A phenylalanine on one strand of the target, a DUF1579 domain-containing protein from Flavobacteriaceae, lies in a hydrophobic patch bordered by polar and charged loops. The starting design, a 64-residue minibinder with three helices, lies across this site. Every structure and every effect on binding described here is a computational judgement of a modelled interface, with no measurement behind it.

Target sequence: MKTLISYIIITLSISYSVYSQDFEVSDTNVMEPLQFMLGKWEGNAWSMTRDGKVESNISEHIYCKTNCNIMVAEGLGTKINPETNETVIVHDAFGIMYLDPDTKKLTLRAYKDNKISISEIELIEDKVIRWEMTIPNQGTARFTSDYSTENTWIEVGEFSRDGETWIQFLGMELIRIDN

Starting binder: MEDLSDEEFEARARAVLERMFGDIDAPVDDEGDPLRTIVLGALNLKDPEERAEAYKALRKLLAA

Predicted complex (target, then binder):
């Protein structure tokens, strides 16, 4: 086999397909440690605004790409305008989860509005993840997502100035709606 | 801050924010200023139990 492949490569310099066949099998599903997150999710969230607590309806869709070497998260938050009975989008976010080839860490690259964040995803317990964002000159925002209850996604967002005292500014409870 | 009455704490918290951000009532992107948003939001919570719990965390947060 190896001798015949070497011979074929010499005669056909355009034979990329021979190497591609050997590559397809063993380097897939690197996101398997996070597969418990996959699915379509719906429920409710609250977040702090300057005027207090505001509630919204949330949908999340988390799915695989490239044989689950990448996972995608699509998040949508909505409210009903009580005067027009129209749905208003109040949150629209897109995330890519991957294994960073340089750091070897599970990583979240998230897009919301004109902002991009890159955070390490830490598996702090079975089916419980955490990521953090540094807010320049203010402190750290941290999110803990708990999937340990079957078909349930509980999330809290917390803020700290010193990494020791935390205040919650976000809560979310979703249920899996697909399957 | 932990020894202040709620009224004294509220005034002190607003003074801290004004020193850091200037006019805290000016229209700004709240997503860009989470400290301002969280503090102001907590001061405006309607439910007494939620507000009391948030004040406990805020007193520590702003004392640092």
């Amino acid at each position: 086999m190896k001798t015949l492949i070497s011979y074929i490569i010499i005669t056909l310099s355009i034979s990329y397909s021979v190497y591609s066949q050997d590559f397809e099998v063993s380097d897939t599903n690197v996101m398997e440690p996070l597969q418990f997150m996959l699915g379509k999710w719906e429920g409710n969230a609250w977040s702090m605004t300057r005027d207090g607590k505001v509630e919204s309806n949330i949908s999340e869709h988390i799915y695989c790409k490239t044989n689950c070497n990448i996972m995608v998260a699509e998040g949508l938050g909505t409210k009903i305008n009580p005067e027009t009975n129209e749905t208003v989008i109040v949150h629209d976010a897109f995330g890519i989860m991957y294994l960073d080839p340089d750091t070897k860490k599970l990583t979240l690259r998230a897009y919301k509005d004109n902002k991009i964040s890159i955070s390490e995803i830490e598996l702090i317990e079975d089916k419980v993840i955490r990521w953090e964002m540094t807010i320049p000159n203010q402190g750290t925002a941290r999110f803990t997502s708990d999937y340990s209850t079957e078909n349930t996604w509980i999330e809290v967002g917390e803020f700290s100035r010193d990494g020791e005292t935390w205040i919650q500014f976000l809560g979310m409870e979703l249920i899996r709606i697909d399957n | 801050m932990e020894d202040l009455s709620d009224e004294e704490f509220e005034a002190r918290a607003r003074a801290v924010l004004e020193r850091m951000f200037g006019d805290i009532d000016a229209p700004v992107d709240d997503e860009g200023d989470p400290l301002r948003t969280i503090v102001l939001g907590a001061l405006n919570l309607k439910d007494p139990e939620e507000r009391a719990e948030a004040y406990k965390a805020l007193r520590k947060l702003l004392a640092a």

That phenylalanine is the target's Phe159, and Ile167 and Phe169 share the patch. The binder's second helix covers them, its third helix runs alongside, and a binder loop reaches the target's Arg50. All mutations are in the binder. Each variant is made from and compared with the baseline, meaning the best design so far.

## Variant 1: I38G

The binder's Ile38, in the second helix, rests against the target's Phe159, Ile167 and Phe169. Replacing it with glycine is predicted to be strongly deleterious. The binder can no longer be placed reliably on the target. Glycine probably leaves a cavity over the hydrophobic patch, and its flexibility may also weaken the helix.

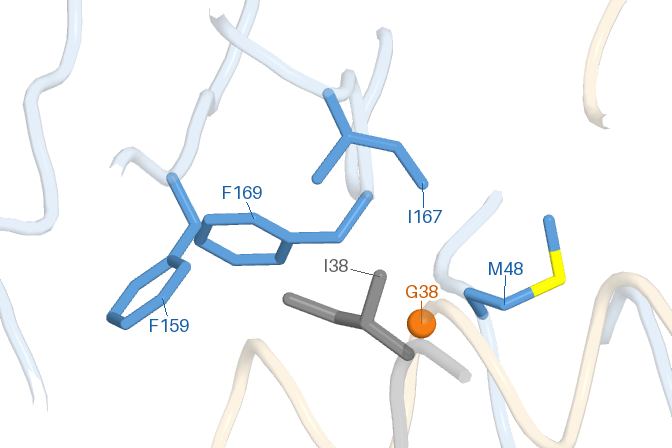
I38G beside the target's Met48, Phe159, Ile167 and Phe169, with the old side chain in gray, the new residue in orange and target residues in blue. In every panel, a dashed line is a polar contact in that particular model; the discussion ignores those that don't recur across predictions.

## Variant 2: L35Q and L45F

In the second helix, Leu35 lies against the target's Gln138, Phe159 and Arg161, and its backbone hydrogen-bonds to Gln138. The binder's Leu45, in a loop, contacts the target's Met48 and Lys53. With both mutations, the design is expected to be a much weaker binder, and its position on the target is uncertain. A polar amide may suit Phe159 poorly, or the ring at position 45 may be too bulky; their effects cannot be separated.

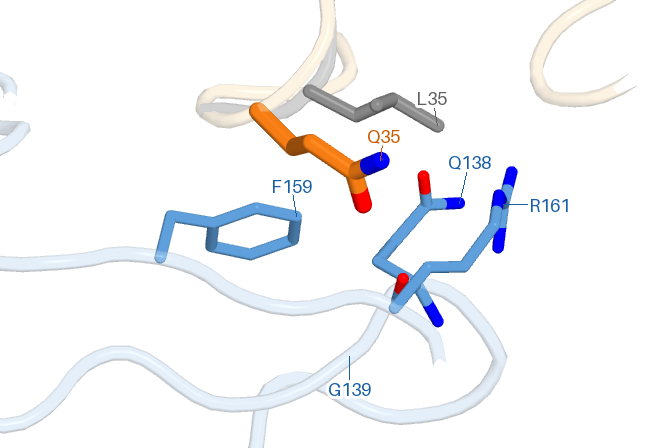
L35Q with the target's Gln138, Gly139, Phe159 and Arg161.

## Variant 3: L58R

Leu58, in the binder's third helix, touches the target's Ile167. The arginine variant is predicted to bind far worse. No dependable arrangement of the complex emerges, so the explanation is an inference: a long, charged side chain is probably costly to bury against an isoleucine.

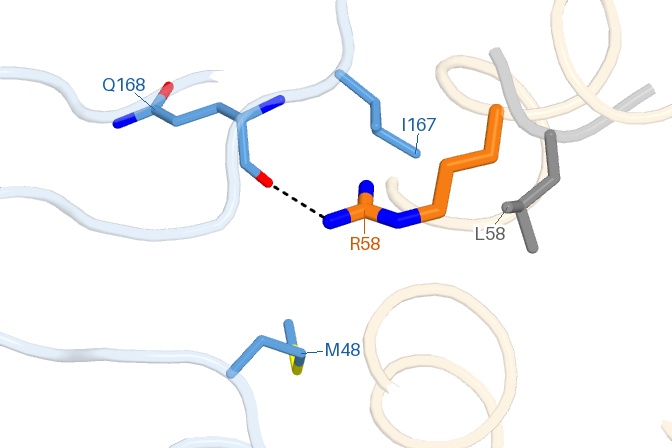
L58R near the target's Met48, Ile167 and Gln168.

## Variant 4: I38V and L62Q

This variant shortens Ile38, which covers the target's Phe159, Ile167 and Phe169, and replaces Leu62, a third-helix residue that only grazes the target's Arg161. The pair is predicted to be highly deleterious, leaving the binding geometry unresolved. Valine may underfill the patch, in keeping with the glycine result. However, Leu62 could help hold the binder's own helices together, so valine cannot take the blame alone.

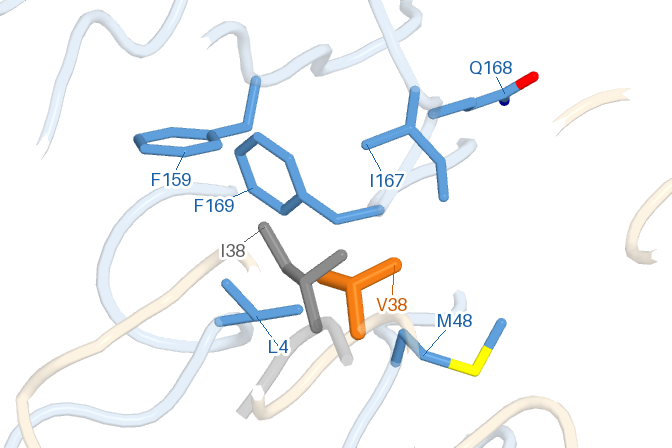
I38V among the target's Met48, Phe159, Ile167 and Phe169.

## Variant 5: E50R

The binder's Glu50, in the third helix, forms a salt bridge with the target's Lys53. Reversing its charge is predicted to make binding much worse. The new arginine makes no consistent contact with the target. The likely cost is the lost ion pair, perhaps compounded by repulsion from the lysine.

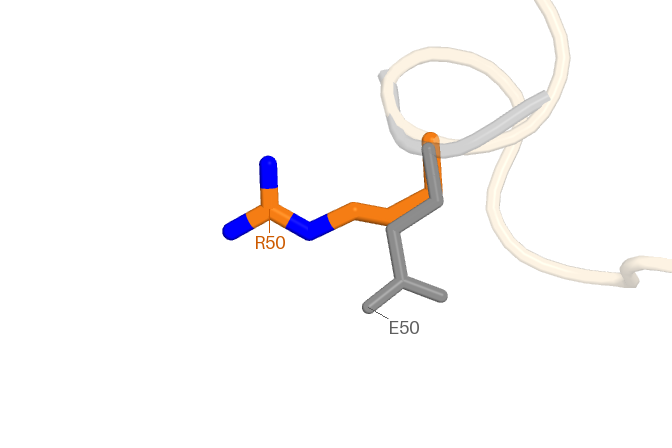
E50R, with the old binder overlaid on the new pose and no target residue near enough to draw.

## Variant 6: D30E

Asp30, in the binder loop before the second helix, leans on the target's Arg50. Lengthening it to glutamate is predicted to be neutral, and the baseline stays as it is.

Glu30 has no persistent target contact, and other interactions shift. The binder's Asp33 trades its hydrogen bond to the target's Gln138 for a salt bridge with Arg161, and Leu61 gains contact with the target's Thr165. Meanwhile, Pro34 leaves the target's Ile135, and Leu35 loses its backbone bond to Gln138. These gains and losses may roughly cancel.

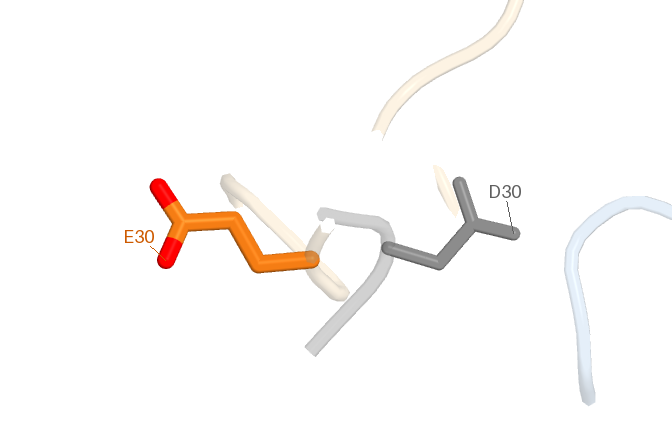
D30E, with the old binder superposed on the new pose and no target residue close enough to show.

## Variant 7: E31Q and P34L

The binder's loop residue Glu31 only brushes the target's Lys115, while Pro34, at the start of the second helix, sits against the target's Ile135, Gln138 and Phe159. Together, these mutations are predicted to be beneficial, and both enter the baseline.

Gln31 settles against Lys115. Leu34 contacts Phe159 and Phe169, and its backbone hydrogen-bonds to Gln138. Elsewhere in the binder, Gly32 gains a backbone bond to Gln138 as Asp33 loses its own bond to that residue, and Asp25 forms a salt bridge with the target's Arg50. Leucine's longer hydrophobic reach is a plausible contributor, though this variant does not isolate it.

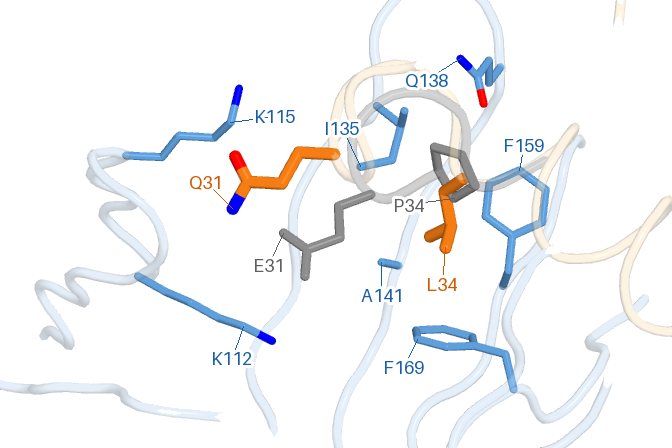
P34L and E31Q with the target's Lys115, Ile135, Gln138, Phe159 and Phe169.

## Variant 8: L34N and L35H

The binder's Leu34 and Leu35 both contact the target's Phe159 and make backbone hydrogen bonds to Gln138; Leu34 also reaches Phe169. The double mutant is expected to be a far weaker binder. Its placement is too uncertain to assign contacts. Polar side chains probably cover the aromatic surface poorly, but either mutation could account for the loss.

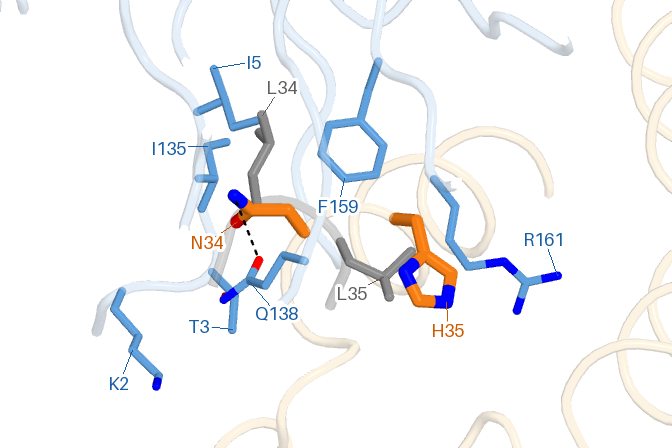
L34N and L35H near the target's Ile135, Gln138, Phe159 and Arg161.

## Variant 9: L35I

Here Leu35 alone, which meets the target's Gln138, Phe159 and Arg161, becomes its isomer isoleucine. Predicted binding is essentially unchanged, and the baseline keeps leucine. Ile35 preserves the same contacts, including the backbone bond to Gln138. Hydrophobic bulk seems to matter more than exact branching here, which is consistent with the poor showing of the pairs containing glutamine or histidine.

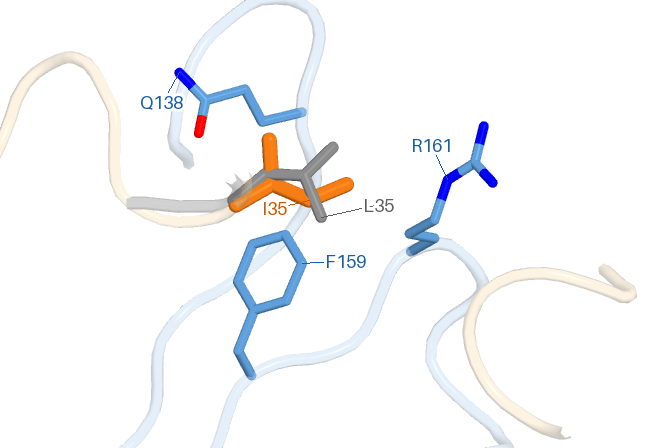
L35I against the target's Gln138, Phe159 and Arg161.

## Variant 10: I38T and L40F

Both mutations lie in the second helix, where Ile38 spans the target's Phe159, Ile167 and Phe169, and Leu40 contacts the target's Arg50. The combination is predicted to bind much worse.

Thr38 retains Ile167 but loses both phenylalanines. The binder's Phe40 still meets Arg50, and its Gly41 gains a backbone-to-backbone hydrogen bond with the target's Thr49. The lost aromatic contacts are the likelier cause, since every variant with a smaller residue at position 38 fares badly, although L40F is never tested alone.

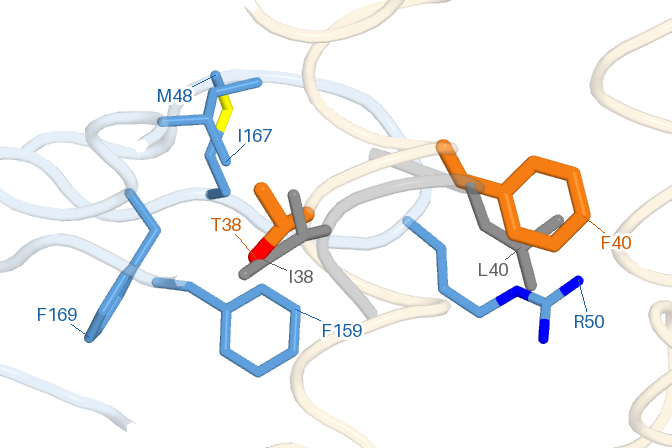
I38T and L40F with the target's Met48, Arg50, Phe159, Ile167 and Phe169.

## Variant 11: L34T

Leu34, which lies on the target's Phe159 and Phe169, now becomes threonine with no accompanying mutation. This is predicted to be deleterious.

Thr34 keeps Phe159 and the backbone bond to Gln138, but touches the target's Ile135 in place of Phe169, much as proline does. The binder's Asp33 regains its bond to Gln138, while Asp25 and Asp29 lose their salt bridges with the target's Arg50 and Lys115, respectively. The result suggests that the backbone bond is not enough and that leucine's reach to Phe169 matters, though the lost ion pairs may contribute.

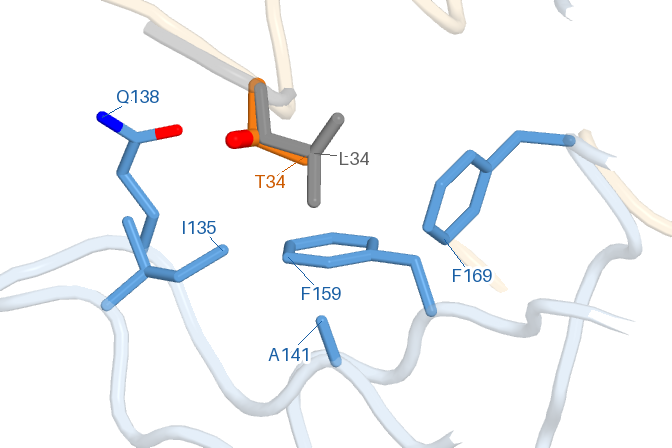
L34T with the target's Ile135, Gln138, Ala141, Phe159 and Phe169.

## Variant 12: L61I

Near the end of the third helix, the baseline's Leu61 contacts the target's Phe159, Ser160, Arg161 and Ile167. With isoleucine there, the design is expected to be a stronger binder, and it becomes the baseline.

Ile61 keeps Arg161 and Ile167, gives up Phe159 and Ser160, and adds the target's Thr165. The binder's Met20, in the first helix, also comes to rest on Arg161. Branching closer to the backbone may fit this edge of the site better, but the contacts alone do not clearly explain the gain.

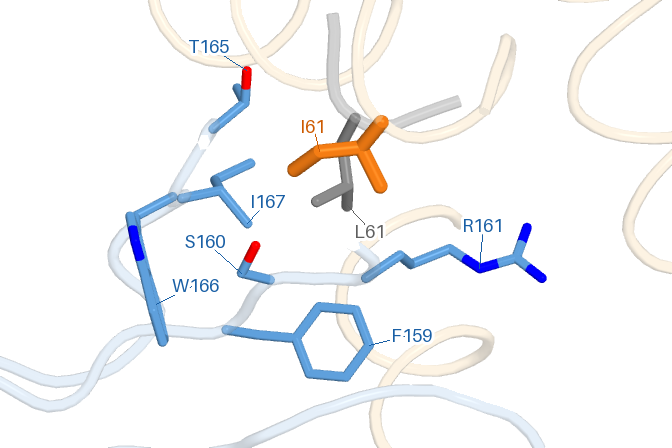
L61I beside the target's Phe159, Ser160, Arg161, Thr165 and Ile167.

## Variant 13: E50L and K60S

These third-helix mutations replace Glu50, the salt-bridge partner of the target's Lys53, and Lys60, which touches the target's Thr165. The predicted effect is strongly deleterious, and the complex has no trustworthy geometry. Leucine cannot form the ion pair, so its loss is a possible cause shared with E50R. Serine's shorter reach and lower helix propensity could also matter.

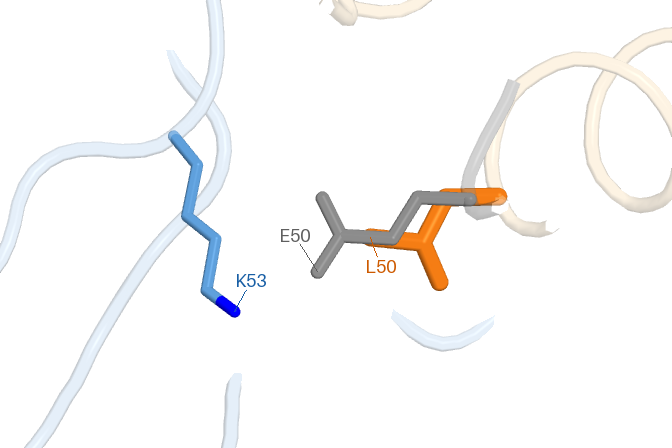
E50L near the target's Lys53.

## Variant 14: I61R

The binder's Ile61 sits among the target's Arg161, Thr165 and Ile167. Arginine in its place is predicted to give a much weaker binder.

Arg61 contacts the target's Thr165, Trp166 and Ile167, but not Arg161. In the first helix, Met20 also loses Arg161, and Phe21 loses the target's Gln138. A long, positive side chain near Arg161 probably pushes this side of the binder away, whereas leucine and isoleucine can lie against the target arginine without repulsion.

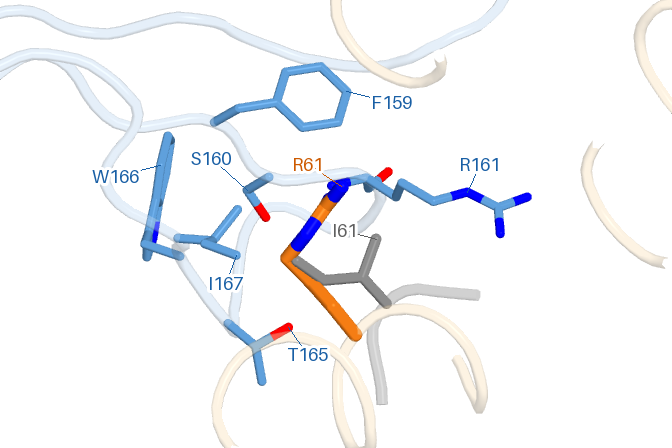
I61R with the target's Phe159, Arg161, Thr165, Trp166 and Ile167.

## Variant 15: T37D

Thr37, in the second helix, contacts the target's Thr49. Changing it to aspartate is predicted to be neutral, so threonine stays. Asp37 only skims the target's Met48, Thr49 and Arg50, forming no salt bridge with the arginine. The position is probably exposed enough to accept a charge without profiting from it.

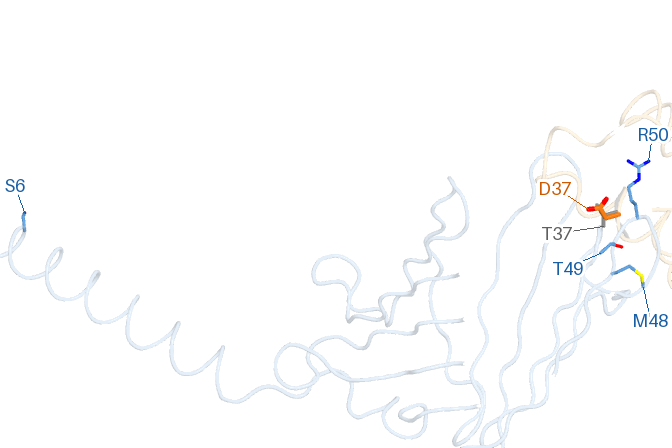
T37D near the target's Met48, Thr49 and Arg50.

## The resulting design

The best design is variant 12, carrying E31Q, P34L and L61I. It is predicted to bind far better than the starting design, and its interface is modelled with confidence.

Final binder: MEDLSDEEFEARARAVLERMFGDIDAPVDDQGDLLRTIVLGALNLKDPEERAEAYKALRKILAA

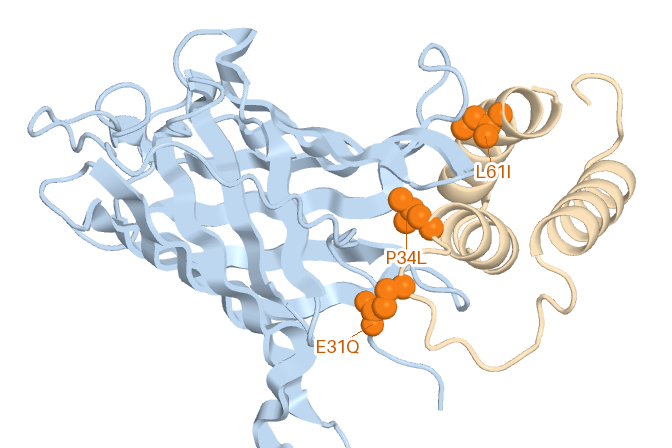
The whole final complex, with the target in pale blue, the binder in pale orange and the side chains that differ from the start as orange spheres.

## What this target asks of a binder

The predictions favor full aliphatic coverage of the target's Phe159, Ile167 and Phe169. In this binder, that means isoleucine at 38, leucine at 34 and 58, and either leucine or isoleucine at 35. At position 61, beside the target's Arg161 and Thr165, they prefer isoleucine to leucine.

Around that core, they favor glutamate at binder position 50 to pair with the target's Lys53. The best model also retains backbone hydrogen bonds to the target's Gln138 and Arg50, with Gln31 against the target's Lys115, though the separate value of these contacts is untested. Binder positions 30 and 37 each tolerate the acidic substitution tried.

The predictions argue against shrinking position 38, putting small or polar side chains over the phenylalanines, and placing arginine at binder positions 50, 58 or 61, where it would face a positive or hydrophobic part of the target.